# Fitting a minibinder to an ankyrin repeat surface

A phenylalanine on one helix of an ankyrin repeat family protein from Forsythia ovata offers a broad aromatic surface to a 74-residue minibinder. All structures and binding effects described here are computed estimates that have not been tested by experiment.

Target sequence: MKTVEDAPNWLQQVYDALIHGKERVVNRFLRQYKTSAFKERLTASGETALMVAIKGGHGHIINKLVSLTPQELLALKDNSDNTALHAAAQLDNVKAAQLLLNKNHELLNFSNKNEGLPIQLAAIRGHREMTSYLFSVGIKDEIHSNLLKHADGSSSPSTTFAIETTSAFETLPLIR

Starting binder: MDEEKEVAAILLSGLASRVKESGDDEEIREKMKEYAKELKDFSKEELEEGFKKFGFPKDPERMKIIRKVLDEVQ

Predicted structure:
């Protein structure tokens, strides 16, 4: 006989807990699923627990999930190829973006299915604080890379951010 | 570089992309005017450089929308 945690509606309870900040249920999910917790898709659109937590906006839960999630799994994509950083950018959740980028700077450079970068999603939504933050982190990375190059005189500066953005990104109107 | 002005340029380009896709939206246009006022000292070359840094592709229609708003606040 399956436990309550294995019942078909268990993941819906986890979803509700992430949205409403029910830390006890989230902690039980993390204990039960261990490393699978970071990969499990909670929604038909392919959202992970971290993406749902960002929608819920409960900073303590978001911080715990980012802290526990391996760096490479922070780049998991939903069915629209959005990462957790895309979600944070669309929702103007600057604290979530800070936590994510402190652990995995490469999240700045992932495009979704519409070839949109996180900063572009923030700008299209008119999110000034998020756009300012993502700009600041991107420019600091470029300056740091250039300083390292001049110090040793070896590799070209990285232009990955600019090179990986190849075409116009069109999105639905989101400010209204 | 002046970070606040570059951020305003990025926001202006993003909102112009929405205007291009969605057509007339008075609330978006009013936000664009706010950002355009921050950019009145920018040259056209400076605006284009800011757009490239963060992957907004060259798009003549978006630039027409941006120039129209910039002219309105000059």
């Amino acid at each position: 006989m399956k436990t309550v945690e294995d019942a078909p509606n268990w993941l819906q309870q986890v979803y509700d807990a992430l949205i409403h900040g029910k830390e006890r249920v989230v902690n039980r999910f993390l204990r039960q699923y261990k490393t699978s917790a970071f990969k499990e898709r909670l929604t038909a659109s392919g959202e992970t627990a971290l993406m749902v937590a960002i929608k819920g906006g409960h900073g303590h839960i978001i911080n715990k999930l980012v802290s526990l999630t391996p760096q490479e799994l922070l780049a998991l994509k939903d069915n629209s190829d959005n990462t957790a950083l895309h979600a944070a950018a669309q929702l103007d959740n600057v604290k979530a973006a800070q936590l994510l980028l402190n652990k995995n700077h490469e999240l700045l450079n992932f495009s979704n299915k519409n070839e949109g970068l996180p900063i572009q999603l923030a700008a299209i939504r008119g999110h000034r604080e998020m756009t300012s933050y993502l700009f600041s982190v991107g420019i600091k990375d470029e300056i740091h890379s250039n300083l390292l190059k001049h110090a040793d005189g070896s590799s070209s500066p990285s232009t990955t951010f600019a090179i990986e953005t190849t075409s116009a990104f069109e999105t639905l109107p989101l400010i209204r | 570089m002046d970070e606040e002005k570059e951020v305003a340029a990025i926001l202006l380009s993003g909102l112009a992309s929405r205007v291009k896709e969605s057509g007339d939206d008075e609330e978006i246009r009013e936000k664009m005017k706010e950002y355009a006022k921050e950019l009145k000292d920018f040259s056209k070359e400076e605006l284009e450089e800011g757009f490239k840094k963060f992957g907004f592709p060259k798009d003549p229609e978006r630039m027409k929308i941006i120039r129209k708003v910039l002219d309105e606040v000059q």

That phenylalanine, target Phe135, meets Glu3, Glu6, Val7 and Ile10 on the binder's first helix. Binder Leu11 lies against target Ala123, Gly126, Arg128 and Thr131, while binder Glu4 and Glu38 form salt bridges with target Arg128. Each mutant is made from the best design so far, the incumbent, and compared with it.

## The first helix and its flanks

For Gly14 to Leu, Ser22 to Ala and Asp25 to Lys, the predicted call is binding greatly weakened relative to the incumbent. Gly14, on the first helix, grazes target Ala123 and Ile124, whereas leucine meets target Ile119 in a different pose. Position 22 stays clear, and Lys25 only brushes the target. The original pose may lack room for a side chain at position 14. The starting design stays.

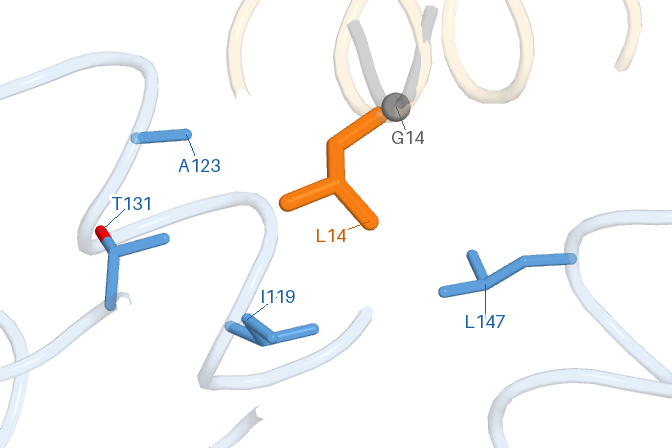
Gly14 to Leu, with the old residue gray, the new one orange, and target Ile119, Ala123, Thr131 and Leu147 blue. Here and below, any dashes link polar atoms that lie close in one sampled model; a bond that most other predictions lack is treated as absent in the text.

With Glu6 to Asn and Lys53 to Asn, predicted affinity improves over the incumbent. In a shifted pose, Asn6 keeps the contact with target Phe135 and reaches target Ile175, hydrogen bonding to its backbone. Position 53, on the third helix, gains a light touch on target Thr171 and Leu172. The new hydrogen bond may help, though neither mutation is tested alone. Both carry forward.

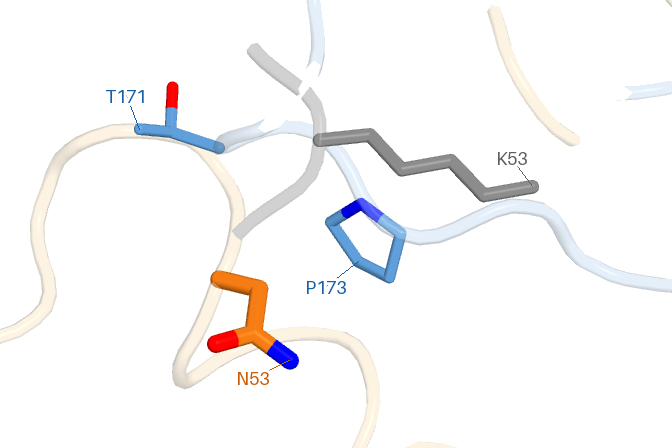
Lys53 to Asn, with target Thr171 and Pro173.

The binder bearing Glu3 to Ile, Asn6 to Lys and Ala9 to Tyr is predicted to outperform the incumbent. Ile3 keeps target Phe135 and adds target Ser136, plausibly suiting the ring better than a charged glutamate. Lys6 retains only target Phe135, and Tyr9 has no steady partner. As the pose shifts, binder Phe54 gains target Phe135 and binder Phe56 gains target Ala123, although binder Gly55 loses its hydrogen bond to target Gln120. All three mutations are kept.

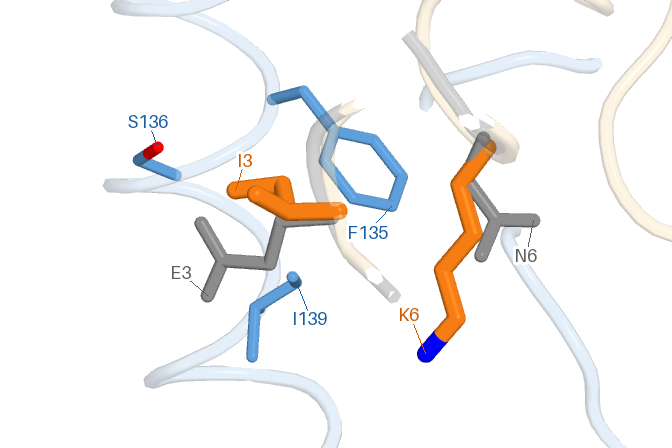
Asn6 to Lys and Glu3 to Ile, with target Phe135, Ser136 and Ile139.

## Around target Gly126 and Arg128

In the models, Ala8 to Leu with Asp41 to Gly appears to compromise binding. Neither original residue holds a steady contact, and afterward only Leu8 skims target Arg128. Binder Leu11 slips off target Ala123, and binder Phe56 leaves target Gln120 and Ile124, so the cost may be indirect. The incumbent stands.

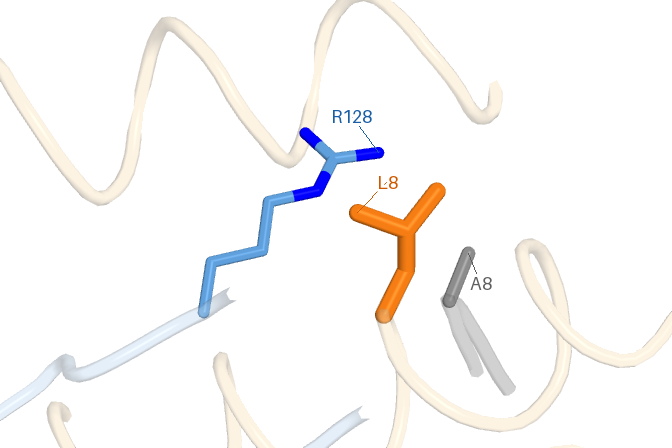
Ala8 to Leu, with target Arg128.

Judged against the incumbent, Gly14 to Gln, Leu15 to Asp and Lys31 to Glu confer sharply diminished predicted binding. Previously, Leu15 rests against target Gly126, which Lys31 on the second helix just reaches. The mutant cannot be placed reliably, so crowding at position 14 and lost nonpolar contact at position 15 are only possibilities. It is discarded.

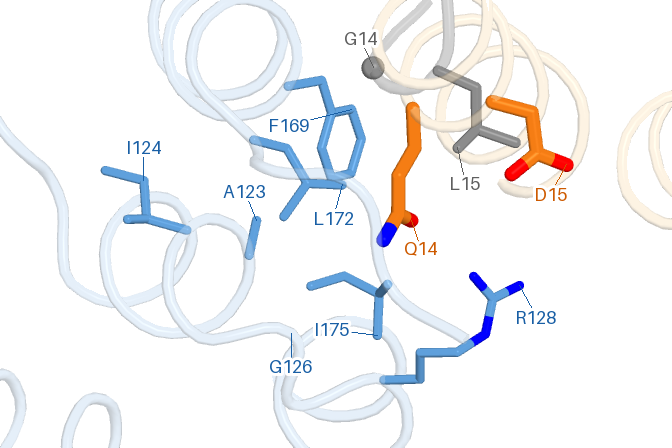
Gly14 to Gln and Leu15 to Asp, with target residues including Ala123, Ile124, Gly126 and Arg128.

For Gly14 to Ile, Lys31 to Leu and Asn53 to Phe, the computed call is binding much weakened relative to the incumbent, which stays. All three original residues touch the target only lightly, and no dependable pose emerges for their replacements. Every mutant that enlarges Gly14 fares badly, suggesting that the helix needs a close approach there.

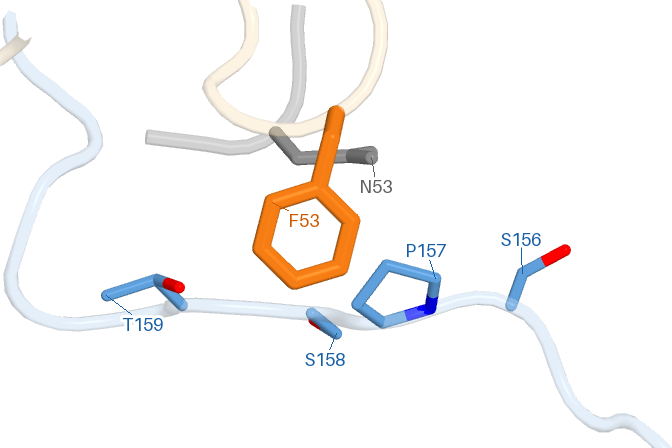
Asn53 to Phe, overlaid on the earlier pose with target Ser156, Pro157, Ser158 and Thr159.

## The aromatic loop and the middle of the first helix

With Leu15 to Phe, Phe54 to Tyr and Phe56 to Met, predicted affinity falls far below the incumbent's. Phe15 still meets target Gly126, and Tyr54 keeps target Phe135 while adding target Ala162. Met56, however, gives up the ring's contacts with target Gln120, Ala123 and Ile124, and binder Tyr35 leaves target Arg128. A flexible methionine may cover this patch less well than a flat ring. None is kept.

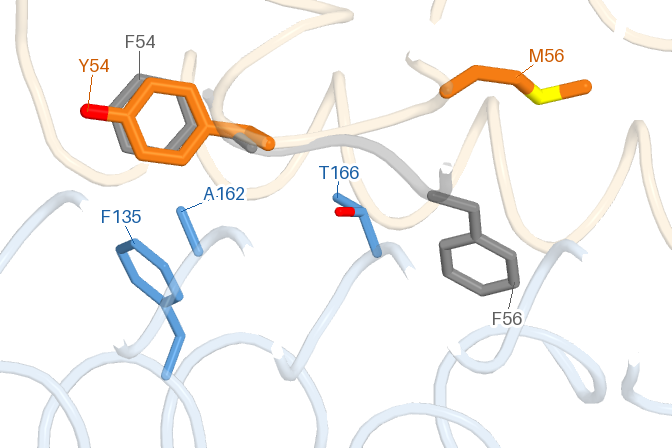
Phe56 to Met and Phe54 to Tyr, with target Phe135, Ala162 and Thr166.

The binder bearing Leu11 to Glu and Lys31 to Glu is predicted to underperform the incumbent by a wide margin and is dropped. Leu11 nestles among target Ala123, Gly126, Arg128 and Thr131, while Lys31 is peripheral. No trustworthy pose results, but stripping water from a carboxylate at position 11 is a likely cost.

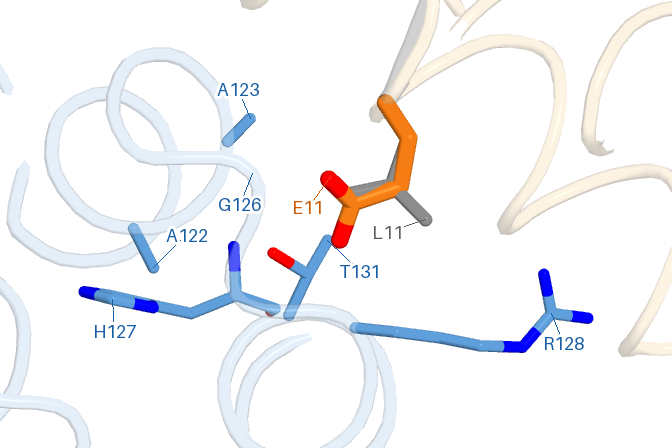
Leu11 to Glu, overlaid on the earlier pose with target residues including Ala123, Gly126, Arg128 and Thr131.

By calculation, combining Ile3 to Leu, Phe54 to Arg and Asp59 to Tyr appears to compromise binding severely. Leu3 keeps target Phe135 but loses target Ser136, and position 59 remains unengaged. Arg54 trades target Phe135 for target Thr166, while binder Phe56 leaves its patch. Replacing a ring with a charge may dislodge the loop. The incumbent remains.

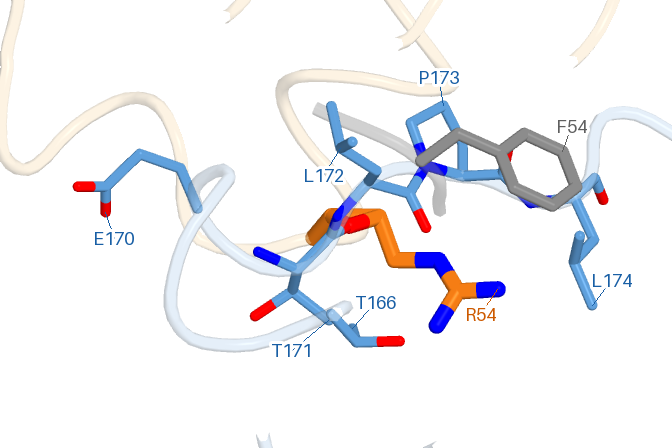
Phe54 to Arg, with target residues including Thr166, Glu170 and Leu172.

Judged against the incumbent, Leu11 to Asp and Asn53 to Met confer diminished predicted binding. Asp11 forms a salt bridge with target Arg128 and a hydrogen bond with target Thr131, but loses target Ala123 and Gly126. Met53 exchanges a faint touch on target Thr159 for contact with target Glu164. The polar bonds seem not to repay the lost nonpolar fit, and the pair is set aside.

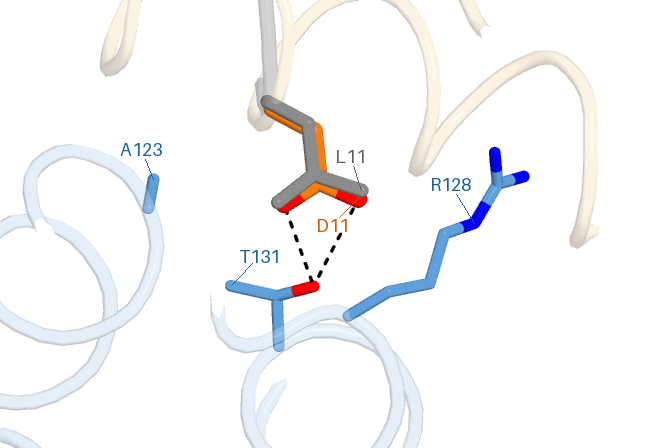
Leu11 to Asp, with target Ala123, Arg128 and Thr131.

For Ile3 to Leu, Arg18 to Phe and Phe54 to Ile, the modelled call is binding greatly weakened relative to the incumbent. Leu3 loses target Ser136, and Phe18, on the first helix, keeps target Ile124 but loses target Phe169. Ile54 leaves target Phe135, while binder Leu11 and Phe56 lose target Ala123. Hydrophobicity alone may not suffice at position 54. None carries forward.

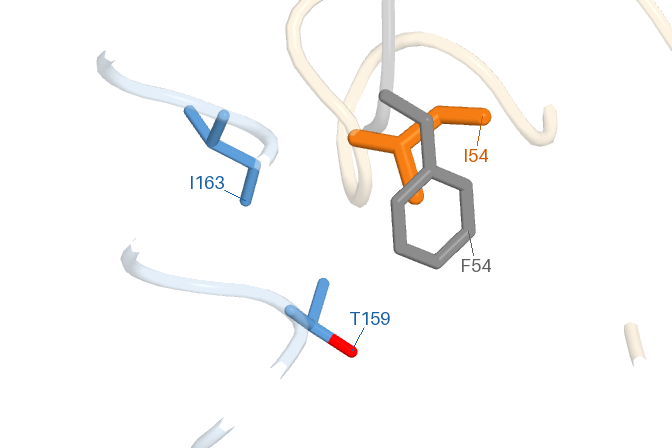
Phe54 to Ile, with target Thr159 and Ile163.

## The rim and the contacts along the target helix

With Ala8 to Leu, Lys58 to Tyr and Pro60 to Glu, predicted affinity improves over the incumbent, and all three are adopted. Leu8 gains a glancing contact with target Arg128. Positions 58, in the loop, and 60, on the fourth helix, lack steady contacts before and after, so direct contacts do not explain the gain. Binder Gly55 recovers its backbone hydrogen bond to target Gln120, perhaps because the loop settles differently.

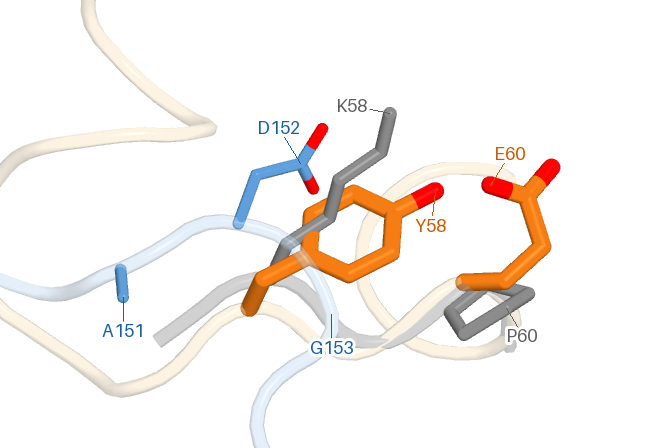
Lys58 to Tyr and Pro60 to Glu, with target Ala151, Asp152 and Gly153.

The binder bearing Leu8 to Ile, Glu21 to Leu and Tyr58 to Lys is predicted to underperform the incumbent. Contacts at positions 8 and 58 are unchanged, and Leu21, on the first helix, meets target Leu172 where glutamate skims target Thr165. Yet the Gly55 hydrogen bond disappears, binder Phe56 leaves target Ala123 and Ile124, and binder Asp59 nears the similarly charged target Glu170. These loop changes may outweigh the new contact. The mutant is dropped.

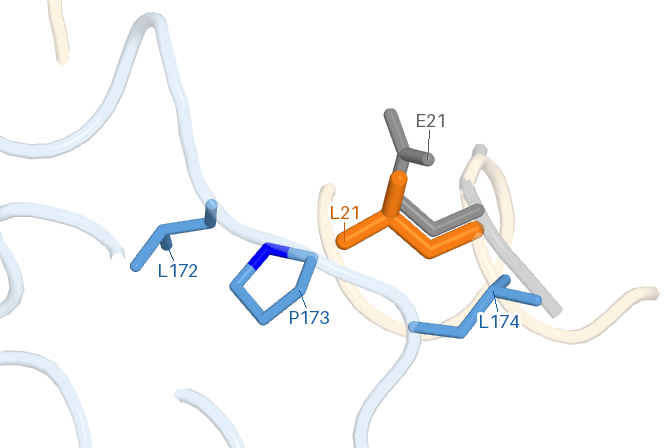
Glu21 to Leu, with target Leu172, Pro173 and Leu174.

In the predictions, Val7 to Ala with Lys20 to Arg appears to compromise binding. Val7 spans target Thr131, Ser132 and Phe135, whereas alanine reaches only the serine. Position 20 has no steady contact either way, and the Gly55 hydrogen bond is lost. Alanine probably underfills the space, and the incumbent holds.

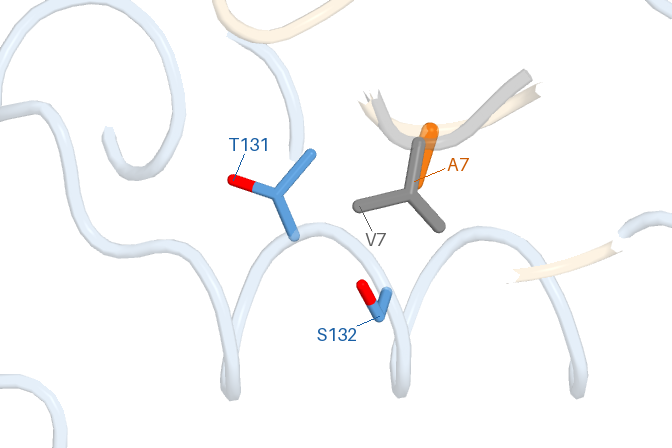
Val7 to Ala, with target Thr131 and Ser132.

Judged against the incumbent, Ile3 to Leu and Glu38 to Gln confer diminished computed binding. Ile3 now touches target Phe135 and Ile139, but leucine keeps only the ring. On the second helix, Gln38 reduces the salt bridge with target Arg128 to a hydrogen bond. Either loss could be responsible, and neither mutation is kept.

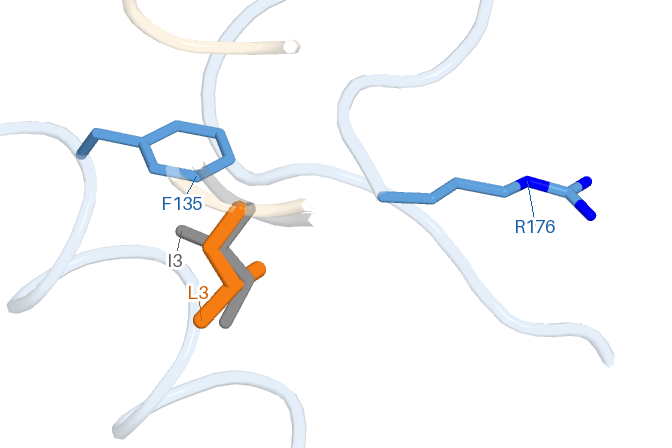
Ile3 to Leu, with target Phe135 and Arg176.

## The whole interface

The best design carries Glu3 to Ile, Glu6 to Lys, Ala8 to Leu, Ala9 to Tyr, Lys53 to Asn, Lys58 to Tyr and Pro60 to Glu. Its interface is modelled with confidence, and it is predicted to bind far better than the start.

Final binder: MDIEKKVLYILLSGLASRVKESGDDEEIREKMKEYAKELKDFSKEELEEGFKNFGFPYDEERMKIIRKVLDEVQ

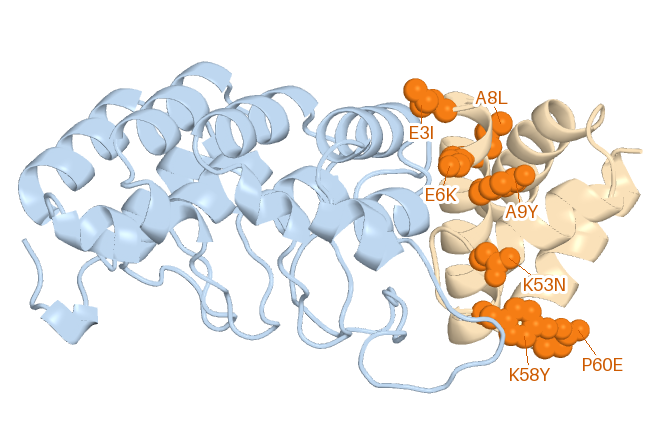
The final complex, with the target pale blue, the binder pale orange and side chains that differ from the start as orange spheres.

The predictions favor a nonpolar stripe on the binder's first helix: Ile3, Val7 and Ile10 around target Phe135, then Leu11 and Leu15 beside target Gly126, with glycine at position 14. They favor an acidic residue at binder position 38 facing target Arg128. In the binder's loop, they favor Phe54 against target Phe135, Phe56 over target Gln120, Ala123 and Ile124, and a Gly55 backbone able to hydrogen bond with target Gln120 and Leu148.

Because the mutations come in groups, these preferences are inferences. The models argue against enlarging binder Gly14, placing an acid at position 11, shrinking Val7, exchanging Ile3 for leucine or replacing the loop's phenylalanines.